Designing a minibinder for a Roadblock/LC7 domain

An arginine projects from a helix beside an exposed strand edge, offering both a positive charge and a long side chain to rest against. It marks the site studied here, on a Roadblock/LC7 domain-containing protein from unclassified Actinomycetota. The structures and outcomes below were all computed, so every change in binding is a prediction that no experiment has tested.

Target sequence, possibly one domain of the protein: MNRRPVIVAIEEDADGDDVRVTITLDWEGRRHYGTAVGSAERSHRPRVAAEAALEAVERVGGNLQAELMAVATAEIGEARVALAQVRLGEDGEVLVGTALLADADPSLAAVRAVMAALNRRLGRVL

Starting binder, 86 residues: QENLLDDFEYDPETGEGDMGISAKAFRGLSVEELARLILIAYLRQYFRYLRERGLSIDEMKQEAARRYPRVVRQYTPAEIEELARQ

In silico complex, binder last:
Amino acid sequence: MNRRPVIVAIEEDADGDDVRVTITLDWEGRRHYGTAVGSAERSHRPRVAAEAALEAVERVGGNLQAELMAVATAEIGEARVALAQVRLGEDGEVLVGTALLADADPSLAAVRAVMAALNRRLGRVL
Amino acid sequence: QENLLDDFEYDPETGEGDMGISAKAFRGLSVEELARLILIAYLRQYFRYLRERGLSIDEMKQEAARRYPRVVRQYTPAEIEELARQ
């Protein structure tokens, strides 16, 4: 069974120069929430969303000791790919997740990339 | 380079994929270089998905161009043909 937490909601609440992003995941009938606050600047919002997603995933899996190393959008001609680098635990293993940005919002794509990076490790923990 | 694809999973319904890599193996790559390798991996996985569903090479190429036109346009027709045959 290759189940994954499901993204139920991504909520952005800007207040001045800051944005609060809240990610809601559903896993086995339970809601798990992650929240991050950061710059409301458009170029920074995907990173804030990814940080919130990482916290939500931590709530699902527990004690992953995960660190979001990087979030980026890469452009190869007209193609766009969101990338997330996550480091797990004391071993320093780096996982990379990706999401294609067809018509998707950059923040949603960043959230998906973080979850994709962690998907196999969530299967092990859960 | 081929070893990266062994760890890659792709869900064509959502467009999500993931890959576990060691930092040492990719320390020298830029974000652009990594993205290019990832685009190739996406196309290979998508073609595998279509092949498993019985599409011919020509049907696979048409479907990839329809679903991911921006990705397909990054490659020559010969490169797309080669990827579809793998």

In the starting model, the binder's second strand paired with the target strand carrying V94, V96 and T98. Acidic binder residues faced target R4, R112 and R120, the last being the projecting arginine. The binder's second helix covered target I76, A79, V81 and L83, and its fourth reached the target loop at G77 and E78. Each step made several replacements in the template, meaning the best design up to that point, and was compared with it.

Step 1. E9->W with R70->Y was predicted to diminish binding. E9, in the binder's first strand, had formed a salt bridge with target R120, while R70, in the fourth helix, had rested on target E78. Neither aromatic residue could supply the charge it replaced. The variant had no reliable docked position, so its new contacts could not be read.

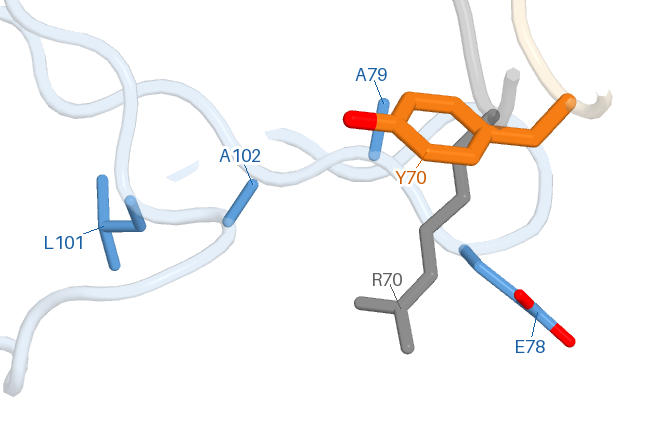
Binder R70->Y near target E78, A79, L101 and A102, with the old side chain gray, the new one orange and target residues blue. Only one of the repeated predictions is pictured each time, with dashes for its possible hydrogen bonds; some don't hold up in repeat predictions, and the text doesn't count them.

Step 2. The pair E9->D and Y42->F was inferior by the score. Aspartate kept the charge facing target R120 but shortened its reach. Phenylalanine kept the ring that had lain on target T98 and L100 from the second helix, but lacked the hydroxyl for hydrogen bonding to T98. No dependable complex emerged, and either conservative change could have been responsible.

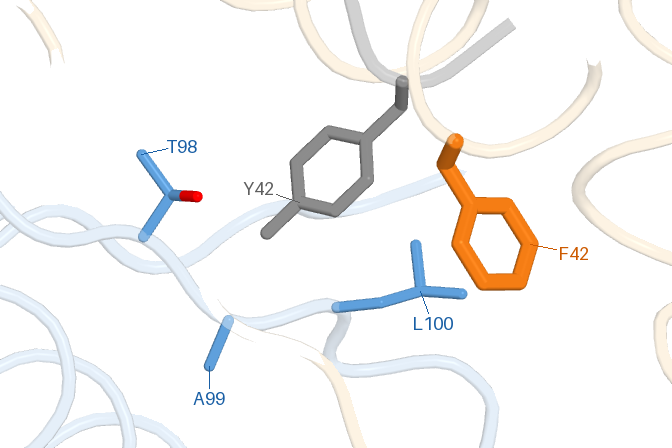
Binder Y42->F beside target T98, A99 and L100.

Step 3. Together, D7->N and D18->Y were predicted to be neutral. In a binder loop, N7 leaned on target R120 where D7 had made a backbone hydrogen bond. In the second strand, Y18 gave up the salt bridge to R120, but hydrogen-bonded to target R4 and spread over target A99 and A116. The gains and losses may have cancelled, and the template stayed as it was.

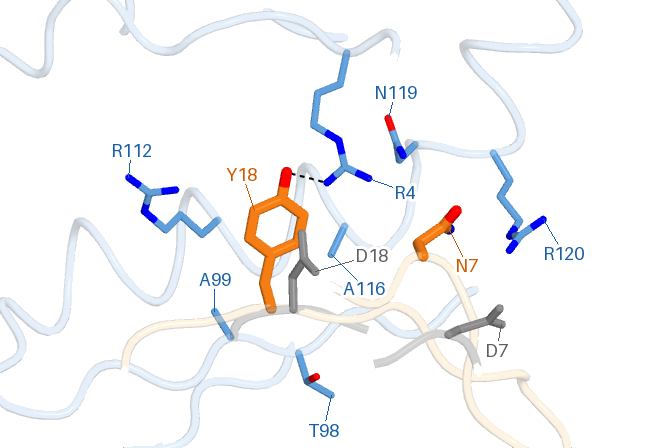
Binder D18->Y and D7->N near target R4, A116 and R120, with the old binder laid onto the new pose.

Step 4. Combining E9->Q, G17->Q and R36->L was predicted to be deleterious, and left the binder's placement uncertain. Glutamine at position 9 could not keep the salt bridge to target R120. G17 had paired with the backbone of target T98, where a side chain might be hard to accommodate. R36 had touched target I76 from the second helix.

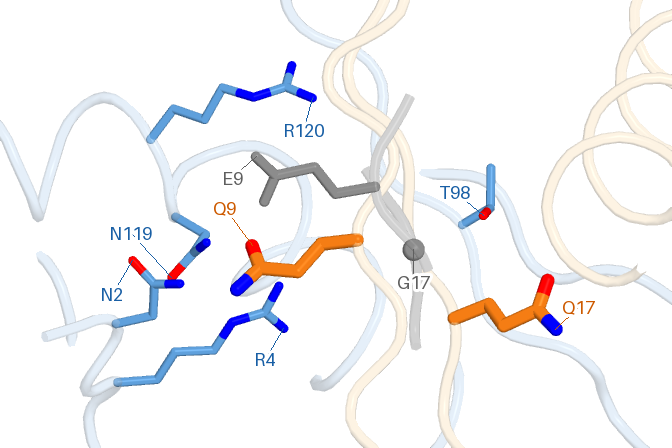
Binder G17->Q and E9->Q near target T98 and R120, with the variant laid onto the earlier pose.

Step 5. T14->L and Y42->L were predicted to diminish binding sharply. The loop residue T14 had only grazed target R112, whereas Y42 had both covered and hydrogen-bonded to target T98. Leucine made each position purely nonpolar, but without a trustworthy model of the complex, the contacts could not explain the size of the drop.

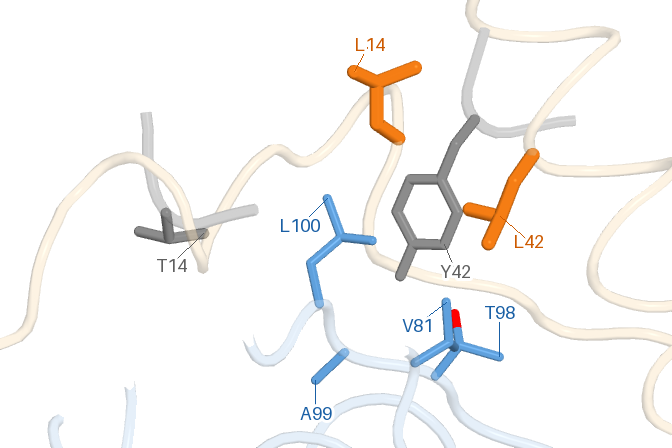
Binder Y42->L and T14->L, shown with target V81, T98, A99 and L100.

Step 6. With M19->L and L34->N, the binder was inferior by the score. M19 had paired through its backbone with target V96, and L34, in the second helix, had brushed the same valine. No convincing pose was found. A polar asparagine may have suited that greasy neighborhood poorly, though the branched leucine at 19 could also have mattered.

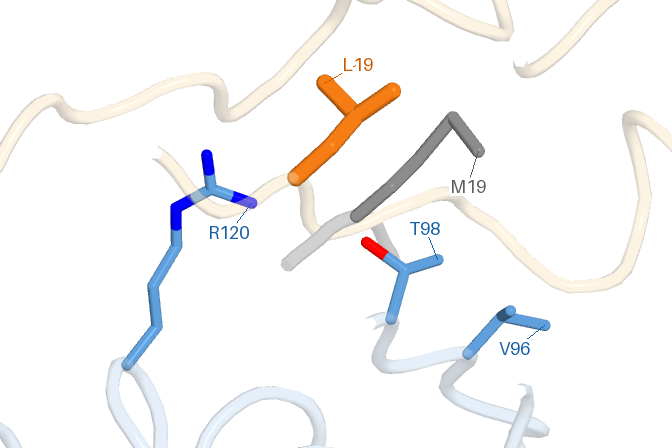
Binder M19->L near target V96, T98 and R120, with the variant laid onto the earlier pose.

Step 7. The replacements G17->D, R36->F and R70->V were predicted to be deleterious. They removed the arginines that had met target I76 and E78, and again put a side chain on the glycine opposite target T98. As in step 4, the binder found no secure position, which hinted that space at 17 was tight without isolating it as the cause.

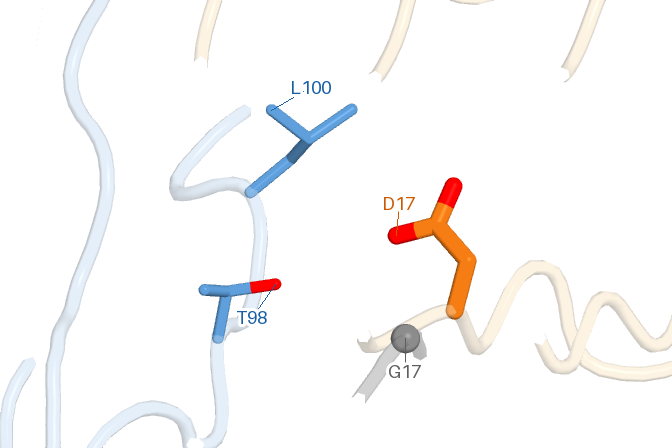
Binder G17->D beside target T98 and L100, with the variant laid onto the earlier pose.

Step 8. G15->D with M19->F was predicted to boost binding greatly. G15 had scarcely reached the target, but D15 rested against target L100 and hydrogen-bonded to it, backbone to backbone. F19 kept the backbone bond to target V96 and added side-chain packing there. A longer strand pairing and better cover of a nonpolar surface probably both helped. This variant became the template.

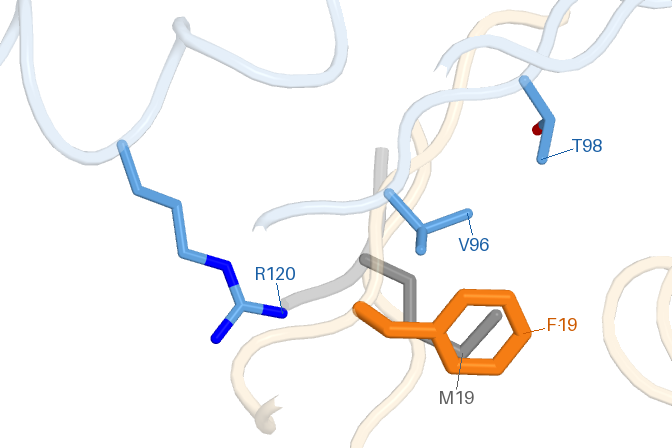
Binder M19->F with target V96, T98 and R120.

Step 9. D18->S and I21->V proved superior by the score. The small serine traded the salt bridge with target R120 for a hydrogen bond, while still lying against it. I21 had made little contact in this template, whereas V21 touched target V94 and V96 and took over a backbone bond to V94 from binder A23. Smaller side chains may have let the strands fit more closely. Both were carried forward.

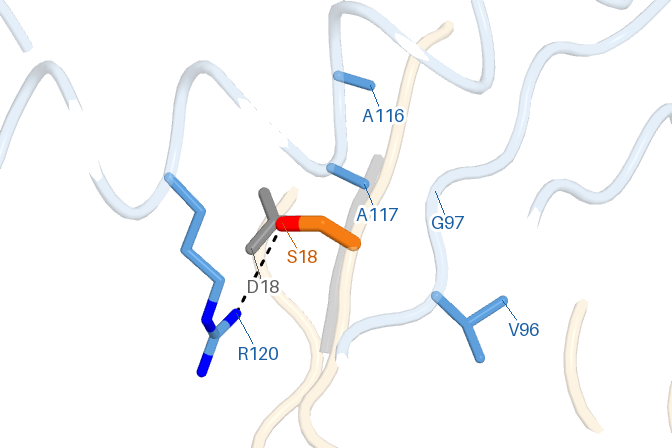
Binder D18->S among target V96, G97, A116, A117 and R120.

Step 10. A large loss of binding was predicted for D15->F, F19->H and R36->L. The pose shifted, with H19 pairing with target T98 instead of V96, and binder V21 moving to V96. F15 lost its hold on target L100, and L36 hardly reached target I76. The salt bridges from binder E9 to target R120 and binder E16 to target R4 also broke. The strand seemed to have slipped into a poorer register.

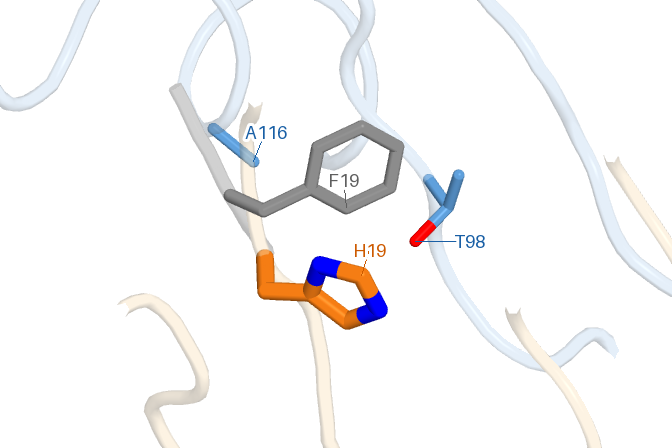
Binder F19->H near target T98 and A116, with the old binder laid onto the new pose.

Step 11. M60->Q plus Q74->E was far inferior by the score. Position 60, in the third helix, made no lasting target contact before or after. In the fourth helix, E74 kept target I76 but lost G77, and its negative charge may have been unwelcome near target E78. Farther away, binder E9 and S18 lost their polar bonds to target R120.

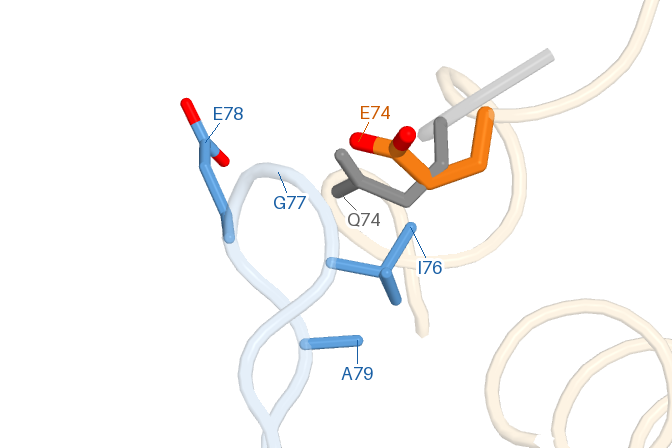
Binder Q74->E beside target I76, G77, E78 and A79.

Step 12. D15->Y, E16->A and R36->V were predicted to be strongly deleterious, and gave no credible docking. E16, in the second strand, had formed salt bridges with both target R4 and R112, which alanine could not do. The variant also put a bulky ring where D15 had met target L100 and shortened the side chain facing target I76.

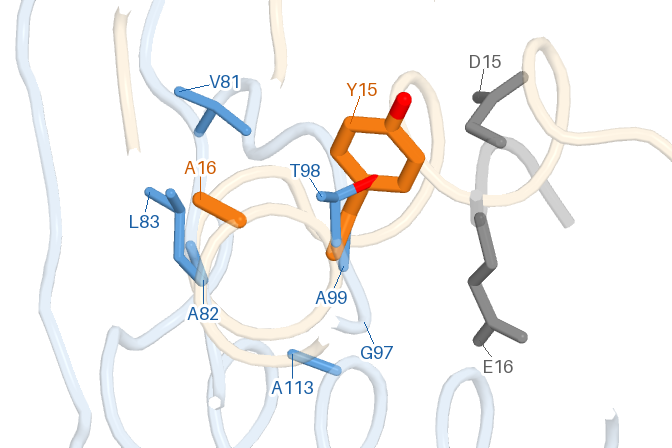
Binder E16->A and D15->Y near target G97, T98, A99 and A113, with the variant laid onto the earlier pose.

Step 13. Making E9->G, S18->A and L39->A together was predicted to diminish binding severely. The first two removed side chains that had bonded to target R120. The third cut back a second-helix leucine that had covered target I76 and A79. No reliable pose remained, plausibly because polar and nonpolar anchors had gone at once.

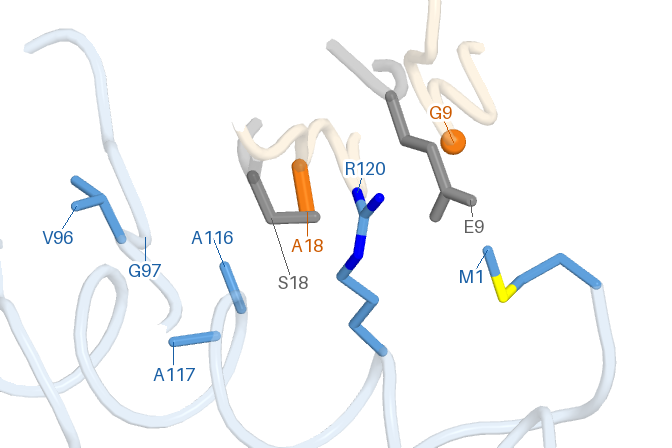
Binder S18->A and E9->G near target A116, A117 and R120, with the variant laid onto the earlier pose.

Step 14. Y10->F, Y42->I and M60->Q were predicted to be beneficial. F10, in the first strand, settled on target L100, where Y10 had made no steady contact. I42 gave up the hydrogen bonds to target T98 but stayed on L100, and binder V71 joined them. Q60 remained off the interface. A nonpolar cluster around L100 was a likely reason for the gain, and the tyrosine's bonds were dispensable in this setting. All three entered the template.

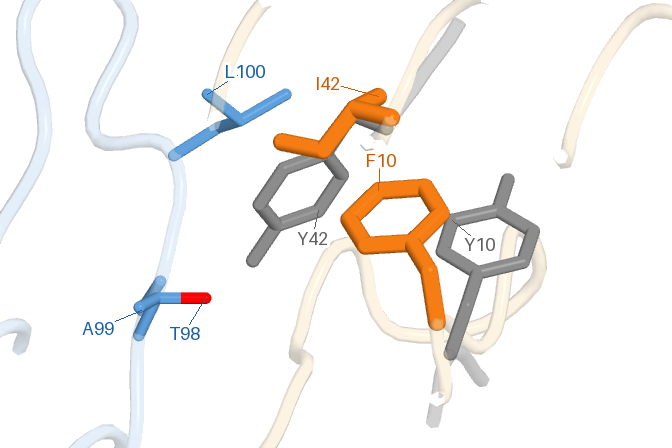
Binder Y42->I and Y10->F with target T98, A99 and L100.

Step 15. The outcome of F26->N with R70->L was predicted to be neutral. In the first helix, N26 lost the contact F26 had made with target V96. L70 still touched target E78, but lost the arginine's hydrogen bond to target A102 and salt bridge to D103. The contacts did not explain why these losses cost so little. The template was retained.

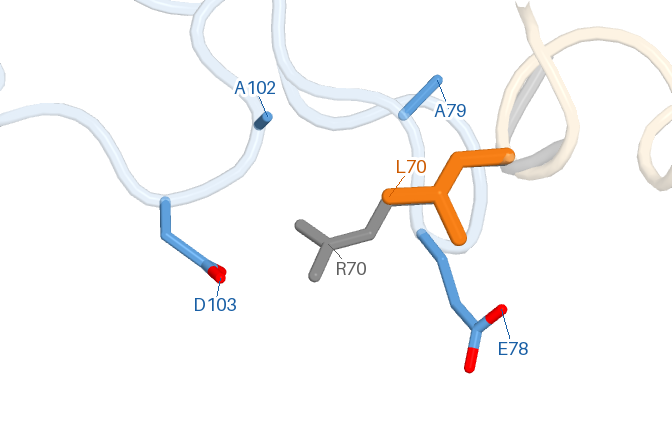
Binder R70->L near target E78, A79, A102 and D103.

Step 16. Two fourth-helix replacements, V71->T and R73->S, were inferior by the score. Threonine resembles valine in shape but is more polar, and it only skimmed target L100, against which V71 had packed. The short, uncharged S73 lost the salt bridge to target E78. Either loss could have loosened this helix's grip.

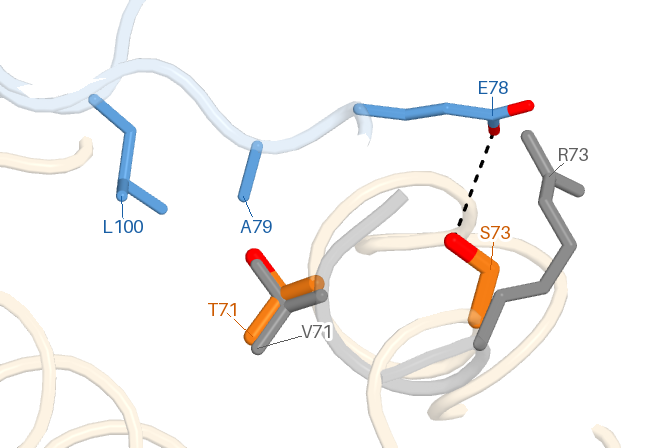
Binder V71->T and R73->S with target E78, A79 and L100.

Step 17. T14->K and L39->Y were predicted to diminish binding. K14 kept a backbone hydrogen bond to target R112 but brought a positive charge close to target R4. Y39 retained the leucine's contacts, reached target L100 and hydrogen-bonded to the backbone of target A79 and V81, while binder V71 lost L100. Repulsion or crowding may have outweighed the added contacts.

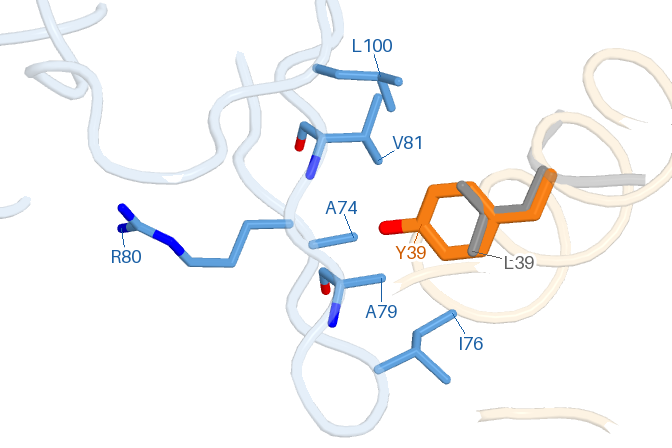
Binder L39->Y among target A74, I76, A79, V81 and L100.

Step 18. R36->K combined with I42->A was predicted to be deleterious. Lysine still lay on target I76, as arginine had, but alanine barely reached target L100. Binder V71 also came off L100, and binder Q74 off I76. Thinning the nonpolar cluster seemed the likelier cause, although the two replacements were not separated.

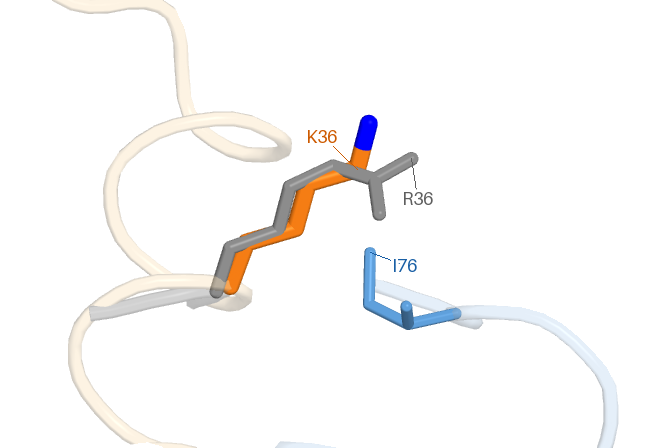
Binder R36->K beside target I76.

Step 19. G20->P, F26->L and Q62->A were predicted to boost binding. L26 touched target Q85, V94 and V96, where F26 had packed only on V96, suggesting that the flexible leucine fitted this patch better. P20 made only glancing contacts, like the glycine before it, but may have stiffened the second strand. Position 62, in the third helix, stayed off the interface. All three were kept.

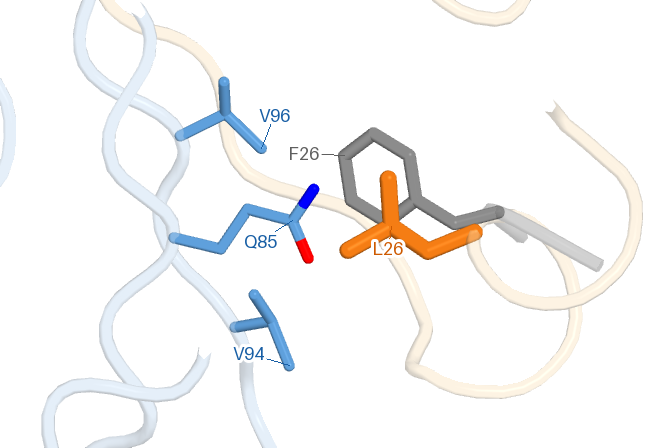
Binder F26->L with target Q85, V94 and V96.

The design from step 19 was the best overall, with a confidently modelled interface and far better predicted binding than the start. It carried the replacements from steps 8, 9, 14 and 19.

Final binder: QENLLDDFEFDPETDEGSFPVSAKALRGLSVEELARLILIAILRQYFRYLRERGLSIDEQKAEAARRYPRVVRQYTPAEIEELARQ

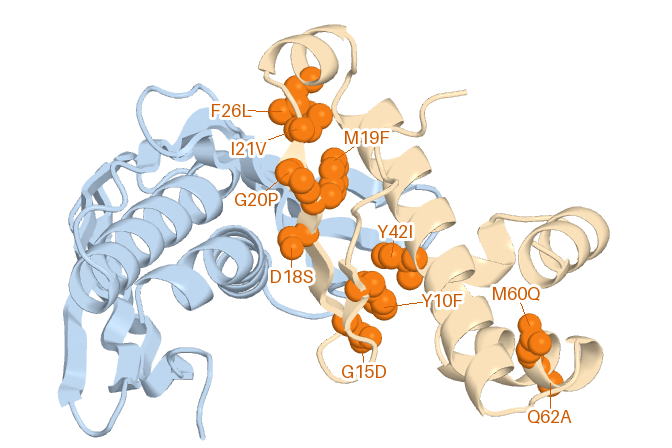
The final complex, with the target pale blue, the binder pale orange and side chains that differ from the start as orange spheres.

The predictions favored a binder strand paired along the target's edge, with binder D15, G17, F19 and V21 bonding to the backbone of target L100, T98, V96 and V94. Glycine at 17 and nonpolar side chains at 19 and 21 suited that arrangement. The target's arginines were best met by acidic or small polar partners: binder E9 and S18 at R120, and E16 at R4 and R112. On the other flank, binder R73 and the neutral Q74 suited the loop around target E78, while the charge of R70 appeared optional.

Between these polar regions, the models preferred moderately sized aliphatic side chains: binder L26 over target V94 and V96, L39 over I76, A79 and V81, and I42 and V71 against L100. Since replacements always came in groups, the cautions are inferences too. The predictions argued against shortening or neutralizing the binder's glutamates at 9 and 16, adding side chains at 17 or large rings at 15, placing like charges near target R4 or E78, and thinning the nonpolar cover on target L100.